How does a binder grip a surface with so little to hold? This site on UPF0146 protein C449_04086, from Halobacteriales, mixes small helical side chains with acidic groups and loop backbone. Its polar atoms are comfortable in water, so a binder that covers them must offer partners in return.

Target sequence: MNPLTRALAVRLADFDRLVEVGVGARTGLAGALADTGAAVTATDIRSRSVPDGVAFVCDDVTDPALETYTDADAIYARNLPPELHRPARDLARKVDAAFLFTTLGGEFPTVPTATETLPGGTLFRATDRGSVGSGRGGDTRAPDRRVTHGDAGRRGG

Starting nanobody: EVQLLESGGGLVQAGDSLRLSCAASGRTFDSGNMGWFRQAPGKEREFVAAIGRILLITYYADSVKGRFTISRDNAKNTVYLQMNSLKPEDTAIYYCAAKDRYSQSNRYRPEGYGYWGQGTQVTVSS

Co-folded model of the target and the binder:
Amino acid sequence: MNPLTRALAVRLADFDRLVEVGVGARTGLAGALADTGAAVTATDIRSRSVPDGVAFVCDDVTDPALETYTDADAIYARNLPPELHRPARDLARKVDAAFLFTTLGGEFPTVPTATETLPGGTLFRATDRGSVGSGRGGDTRAPDRRVTHGDAGRRGG
Amino acid sequence: EVQLLESGGGLVQAGDSLRLSCAASGRTFDSGNMGWFRQAPGKEREFVAAIGRILLITYYADSVKGRFTISRDNAKNTVYLQMNSLKPEDTAIYYCAAKDRYSQSNRYRPEGYGYWGQGTQVTVSS
């Protein structure tokens, strides 16, 4: 598991129910999160094979079937294209989920975010959805106070 | 197929420590979250702690955080629960469980676990 994927898994591991948007062919993060015991759904506009323990739903984040997301604590995406930042943020707002993503090749967020520096990259967390009411099941919300700067959250290209 | 066997329970005094072990056996114990749950008389089974297999990330109920430590040894297929500063309220049957990898329930819910041990009694007297 490469350092960025490991760091993302650790950072997202406090969420109980996660949906990955645009999983593509790289399903390792979803698999690692499922291994922590989280409920993980992966989505893509194309059919994809996913690891055991991960559910897959074919869906378009720009015209989402909301039932896939209504119980999510977090919606996340890797290498999210800029044109999808706002649709994904709007989806997360509608279902009251945290929204976190990485970008490709120096691309900047097109929605308000806090930056979190991780080993091997930068994670952006949408701030206009600052609800922390979703959390670990059984006790409360995710208490993570990660604050981050400056690192490129992409392949470093 | 997968069998879980807890050990290490007993009668202790408030403030004492115990270490529970859960030995997993069977053909395929190749992934997933392991957890400890407990059930006091007249109460529902409740979450205590969980640990992932690969990254070893740990999760705890608020009532035990800071006092209990879950760990695992993948080479021995064994999960441990170190219980320090025990209180009478910790008295329960403690169950080891392994998450069902096809379940959509999360690590905190008993419904997400497909394999359970028979339980080991922990009794804490004042």

Numbering runs sequentially along each chain, and residues belong to the binder unless marked as the target's. All structures and binding changes here are computed predictions, not observations.

## Trial 1: Positions 59 and 101

Y59 hydrogen-bonds to the backbone of target A13 and rests against target A13 and T36. R101 forms a salt bridge with target D52 and a backbone hydrogen bond with target G53. Does Y59->G + R101->K impair binding?

Prediction: Yes, severely. No reliable pose emerges. Lysine keeps the charge, but glycine replaces neither tyrosine's ring nor its hydroxyl, a plausible though unisolated cause.

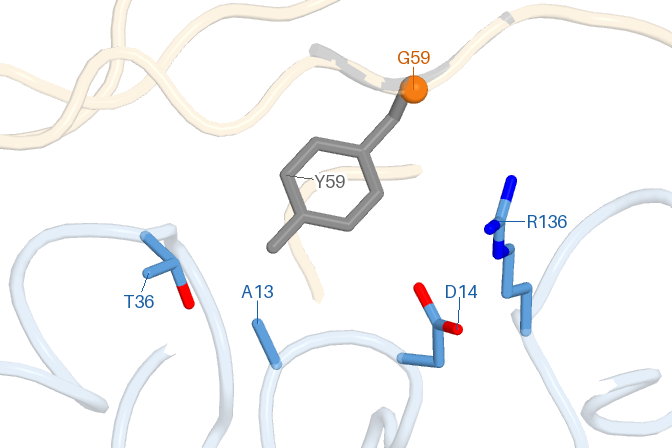
Y59->G overlaid on the earlier pose near target A13 and T36, with the old side chain gray, the new one orange and target residues blue. These views use one predicted model apiece and draw its polar contacts as dashes; only those that persist from model to model count as bonds in the text.

## Trial 2: Positions 102 and 107

Y102 grazes target D52. R107 pairs with target D16 and hydrogen-bonds to the backbone of target A13, F15, T36 and G37. Would Y102->N + R107->Y hold the target more firmly?

Prediction: No, far less firmly. The model cannot place the binder with confidence. Tyrosine lacks arginine's charge and multiple hydrogen-bond donors, making position 107 the likelier culprit.

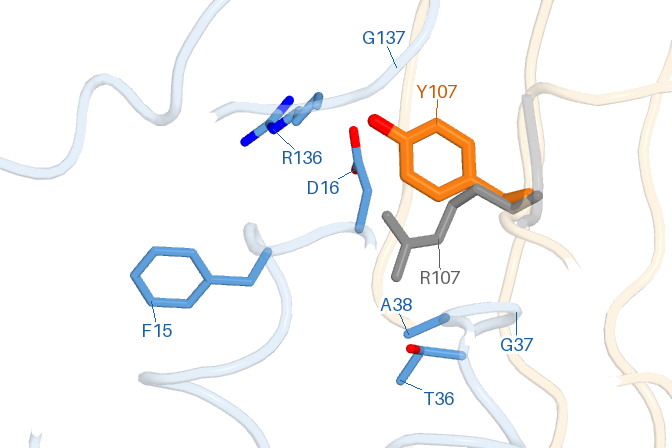
R107->Y overlaid on the earlier pose near target F15, D16 and T36.

## Trial 3: Positions 32 and 101

G32 brushes target D35, while R101 engages target D52 and G53. How should G32->N + R101->N rank against the working design?

Prediction: Below it. In a shifted pose, N32 finds no stable contact, and N101 keeps the backbone bond but loses the salt bridge. N33 gains a bond to the backbone of target D35, apparently too little to compensate.

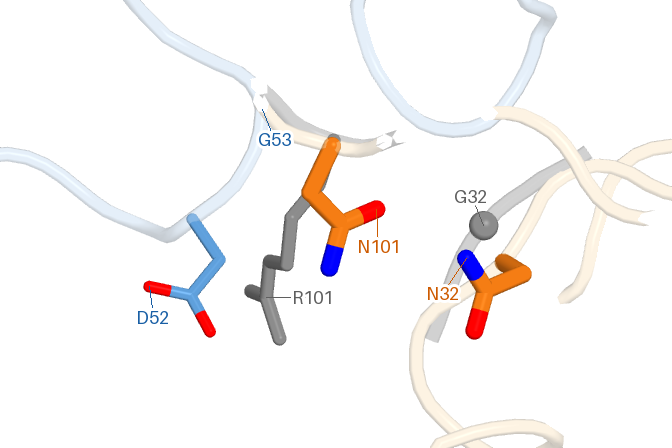
R101->N + G32->N near target D52 and G53, with the old binder overlaid on the new pose.

## Trial 4: Position 53

R53, in CDR2, hydrogen-bonds to target D35 through its backbone. How does R53->Y change binding?

Prediction: It boosts binding, and Y53 enters the working design. The backbone bond survives as the pose adjusts, bringing Y102 against target D52 and easing R107 off target A38. Since tyrosine adds no contact itself, the benefit may come from how the loops sit.

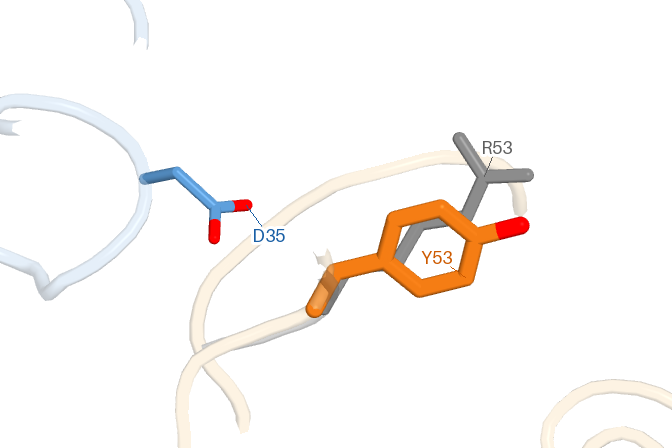
R53->Y beside target D35.

## Trial 5: Position 32

G32, in CDR1, now makes a backbone hydrogen bond to target D35. What is the binding outcome of G32->D?

Prediction: A reduction. The binder shifts, D32 has no lasting contact, and N33 stops resting on target T36. Charge repulsion may contribute, but neutral asparagine also lost contact here, suggesting a need for glycine's size or flexibility.

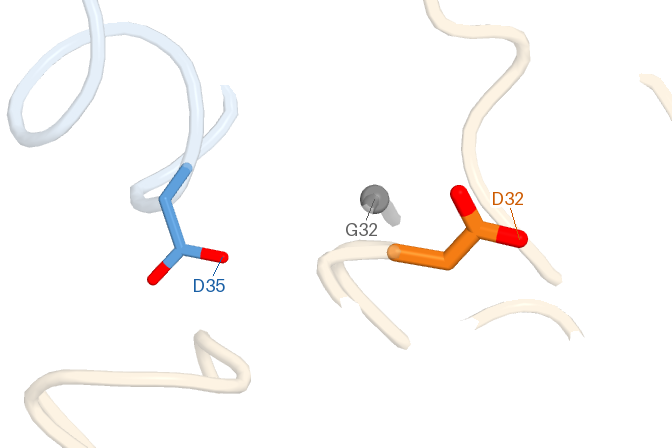
G32->D beside target D35.

## Trial 6: Positions 55 and 57

These CDR2 residues lie along a target helix, L55 against its R6 and A9, and I57 against its V10 and A13. Does L55->Y + I57->S leave affinity intact?

Prediction: No, affinity drops sharply. There is no dependable pose. A bulkier ring and a small polar group probably spoil the close nonpolar fit.

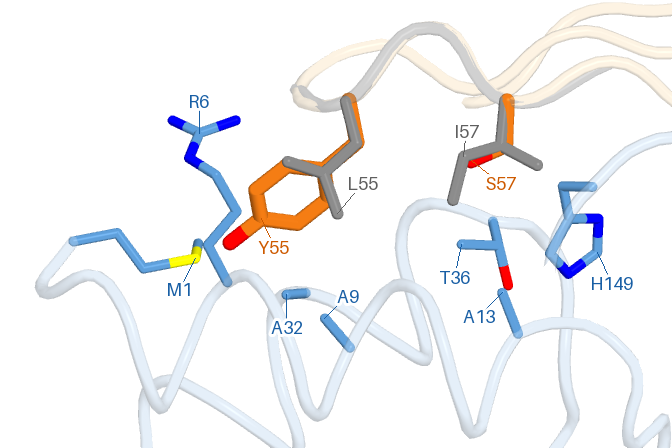
L55->Y + I57->S overlaid on the earlier pose near target R6, A9 and A13.

## Trial 7: Positions 57 and 108

I57 covers target V10 and A13, and Y108 leans on target D16. Does I57->S + Y108->S impair binding?

Prediction: Yes, binding is impaired. S57 only skims target T36, and S108 target D16. The shifted binder gains backbone bonds to target A34 and V40 but loses bonds to target D52 and R17. Both serines are probably too small to maintain the packing.

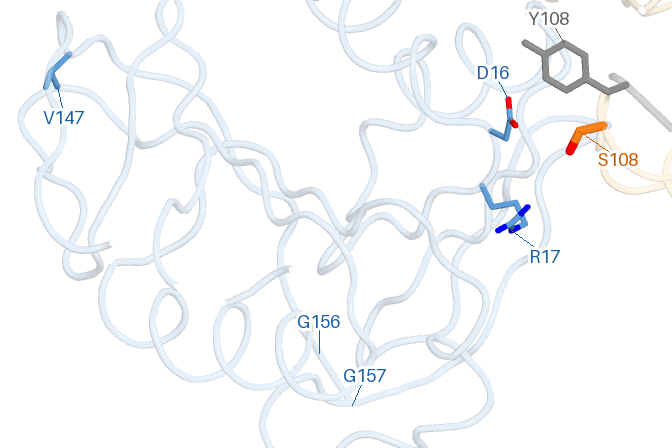
Y108->S near target D16 and R17.

## Trial 8: Positions 31 and 53

S31 lightly touches target D35, to which the backbone of Y53 hydrogen-bonds. Would S31->V + Y53->W give a firmer hold?

Prediction: No, a much weaker one. No trustworthy pose remains. Tryptophan may be too large, or valine unwelcome beside an acid, but the trial cannot separate them.

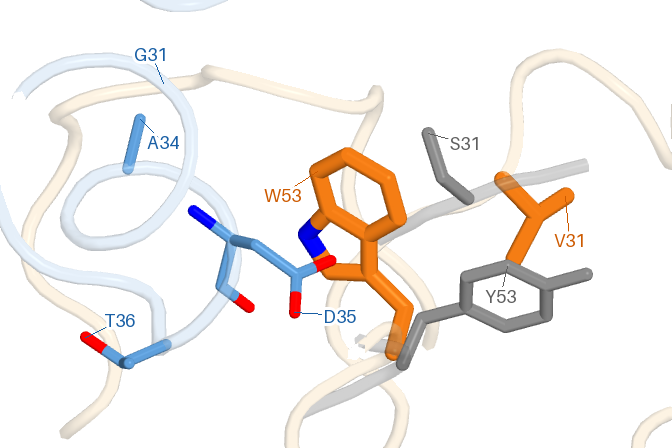
Y53->W + S31->V overlaid on the earlier pose near target A34, D35 and T36.

## Trial 9: Positions 33 and 59

N33 sits against target T36 and G37. Y59 contacts target T36 and bonds to the backbone of target A13. Where should N33->E + Y59->R rank?

Prediction: Far below the working design. The model settles on no clear pose. Glutamate would bring negative charge toward backbone carbonyls and target D35, while arginine would remove the ring. Either could be costly.

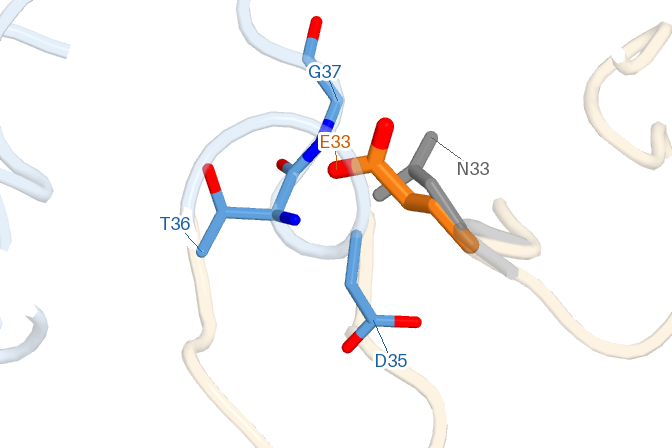
N33->E overlaid on the earlier pose near target D35, T36 and G37.

## Trial 10: Positions 52 and 55

G52 just reaches target D35, and L55 lies against target R6 and A9. What does G52->V + L55->Q do to binding?

Prediction: It erodes binding badly. The binder's placement becomes uncertain. Valine may crowd a tight spot, and glutamine puts a polar amide where leucine packed.

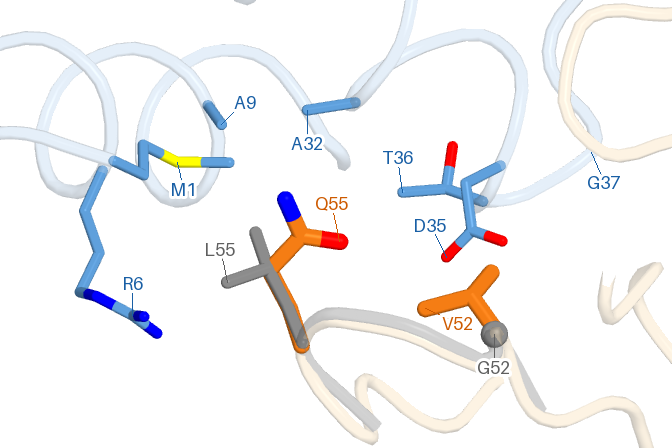
L55->Q + G52->V overlaid on the earlier pose near target R6, A9 and D35.

## Trial 11: Positions 54 and 105

I54 touches target D35 and bonds to it through its backbone, while S105 grazes target G37. What is the outcome of I54->L + S105->I?

Prediction: An improvement, and both mutations are carried forward. Their own contacts hardly change. Q104 gains bonds to the backbone of target V40 and G53, while G32 loses its bond to target D35 and Y102 its bond to target D52. This exchange does not clearly explain the gain.

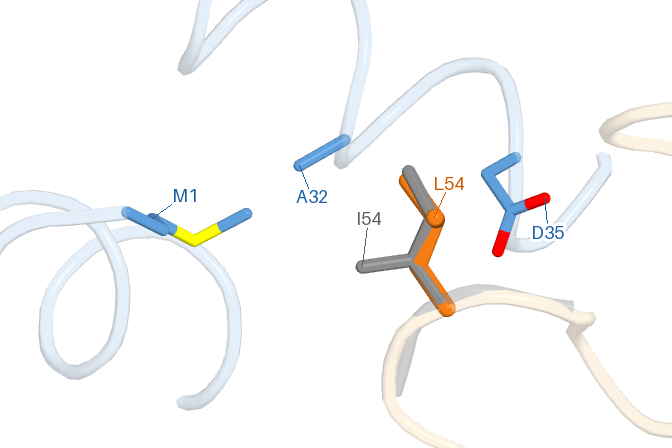
I54->L near target M1, A32 and D35.

## Trial 12: Positions 52 and 55

G52 skims target D35 and T36, and L55 rests on target R6. Is affinity intact after G52->N + L55->V?

Prediction: No, it falls steeply. No convincing pose is found. Valine is nonpolar but may be too short, and asparagine may not fit where glycine does. Neither is tested alone.

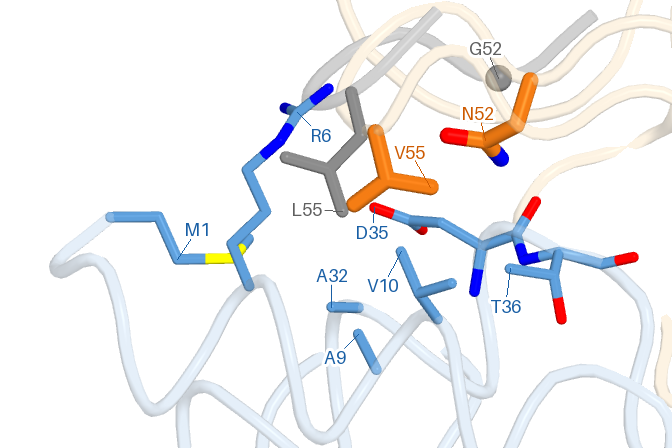
L55->V + G52->N near target R6, D35 and T36.

## Trial 13: Positions 33 and 108

N33 lies against target T36 and G37, now also bonding to the former's backbone. Y108 contacts target D16. Does N33->S + Y108->P impair binding?

Prediction: Yes, greatly. P108 still contacts target D16, but S33 keeps only a new backbone bond to target D35. As the pose shifts, L55 and I57 gain packing, yet Y59 releases target A13 and T36, and R101 loses its bond to target G53. Serine's smallness or proline's rigidity may unseat the binder.

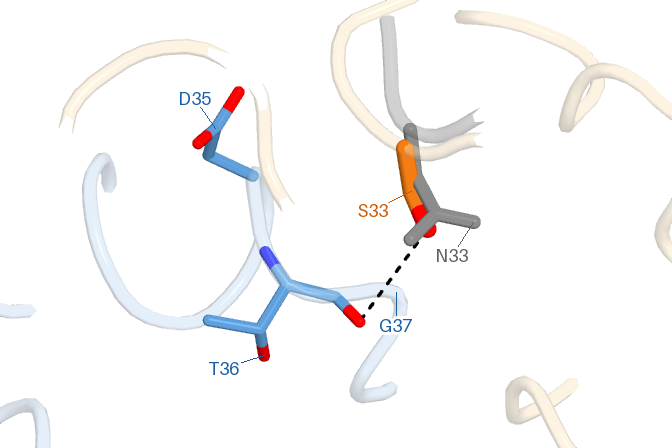
N33->S near target D35, T36 and G37.

## Trial 14: Positions 33 and 99

N33 contacts target T36 and G37, and K99, in CDR3, also rests on target G37. Would N33->L + K99->R hold on more firmly?

Prediction: Yes, more firmly, and both join the working design. L33 keeps the packing and trades a bond to target T36 for a backbone bond to target D35. R99 adds a bond to the backbone of target G37. In the shifted pose, G32 regains its bond to target D35 and L55 reaches target M1, although R101 and Q104 lose backbone bonds. Leucine's bulk and arginine's extra donors may both suit this end of the helix.

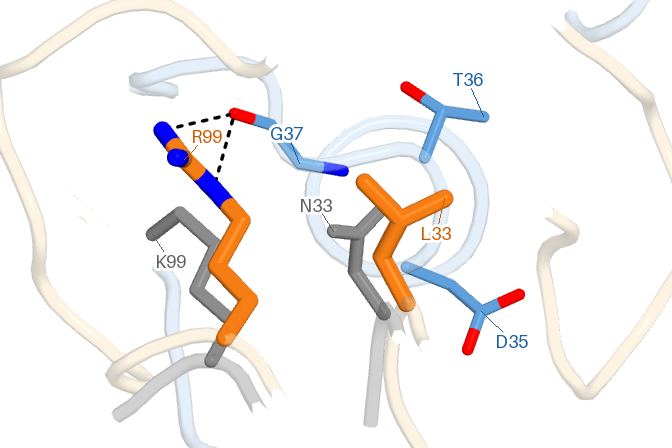
N33->L + K99->R near target D35, T36 and G37.

## Trial 15: Position 106

N106 lies against target D16. How should N106->P rank against the working design?

Prediction: About level, and it is not kept. Proline scarcely touches target D16, but the pose shifts and R107 settles against target T36 and G37, perhaps offsetting the loss.

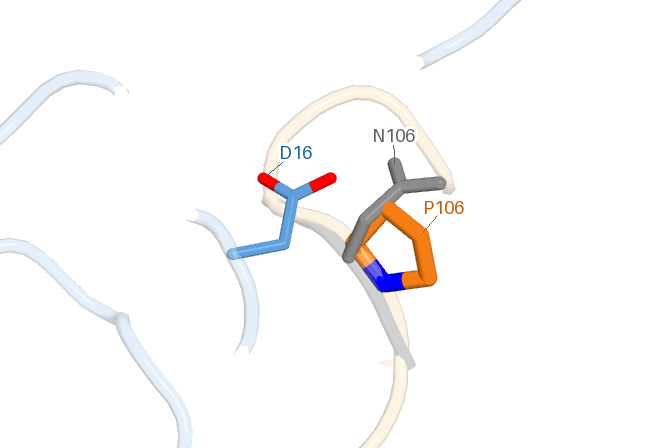
N106->P beside target D16, with the old binder overlaid on the new pose.

## Trial 16: Position 102

Y102 covers target D52 and G53 and hydrogen-bonds to the latter's backbone. How does Y102->F change binding?

Prediction: It erodes binding. F102 still contacts target D52, but both it and R101 lose hold of target G53. Only a hydroxyl has been removed, so that group probably ties CDR3 to this target loop.

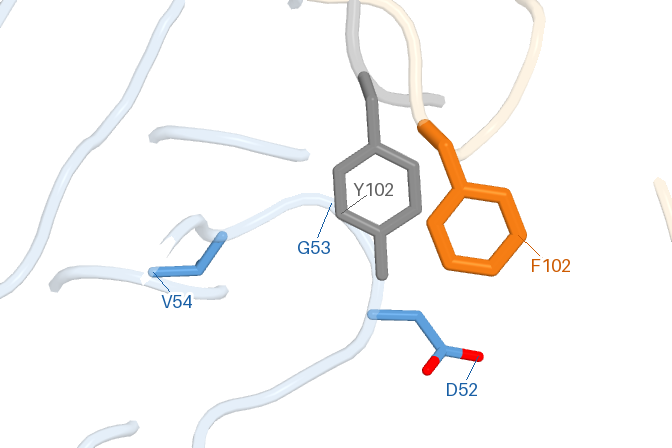
Y102->F near target D52, G53 and V54.

## Trial 17: Positions 32 and 104

G32 bonds to target D35 through its backbone. Q104 bonds to target R17 through both backbone and side chain. What is the outcome of G32->S + Q104->K?

Prediction: A reduction. The pose moves, S32 finds no steady partner, and L33 loses its bond to target D35. K104 leaves target R17 for target A39. Like charges may repel, and even serine may be too large at position 32.

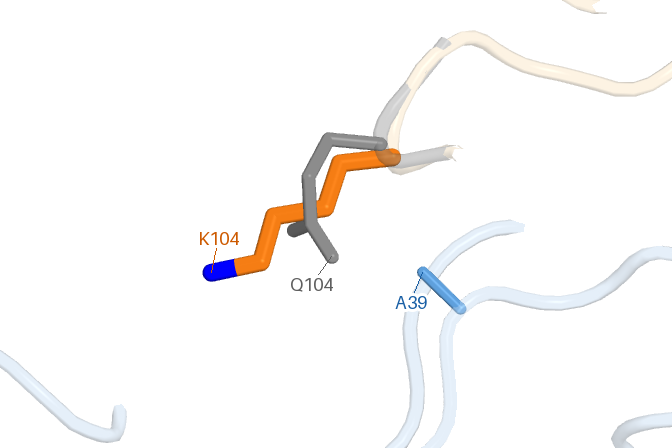
Q104->K near target A39, with the old binder overlaid on the new pose.

## What this target wants

The best design comes from trial 14 and carries N33->L + R53->Y + I54->L + K99->R + S105->I. It is predicted to bind far better than the start, with a confidently modelled interface.

Final sequence: EVQLLESGGGLVQAGDSLRLSCAASGRTFDSGLMGWFRQAPGKEREFVAAIGYLLLITYYADSVKGRFTISRDNAKNTVYLQMNSLKPEDTAIYYCAARDRYSQINRYRPEGYGYWGQGTQVTVSS

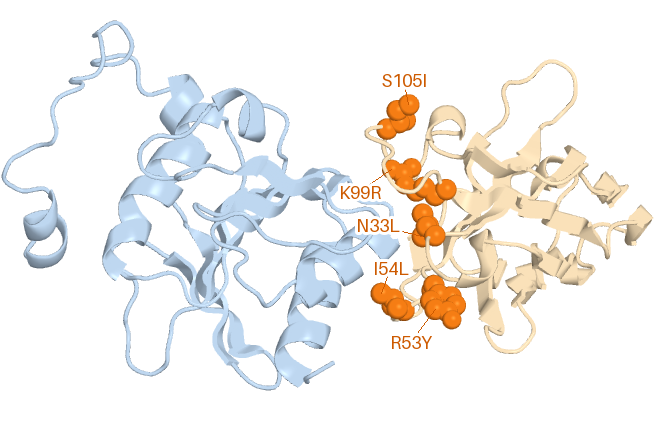
The final complex, with the target pale blue, the binder pale orange and side chains that differ from the start as orange spheres.

The predictions favor hydrogen-bond donors for the target's exposed backbone. R107 bonds to target A13, F15 and T36 while pairing with target D16. Y59 reaches target A13, R99 target G37, and the hydroxyl of Y102 target G53. Neutral, polar Q104 suits target R17.

They also favor medium-sized nonpolar side chains along the helices: L55 on target M1 and R6, I57 on target V10 and A13, L54 on target A32 and D35, and L33 on target T36 and G37. Target D35 is held by the backbone of G32, L33, Y53 and L54, with tyrosine preferred over arginine at 53.

The clearest changes to avoid are an acid at 32 and loss of the hydroxyl at 102. Paired mutations argue, less directly, for keeping glycine at 32 and 52, leucine at 55, isoleucine at 57, tyrosine at 59 and 108, and arginine at 101 and 107.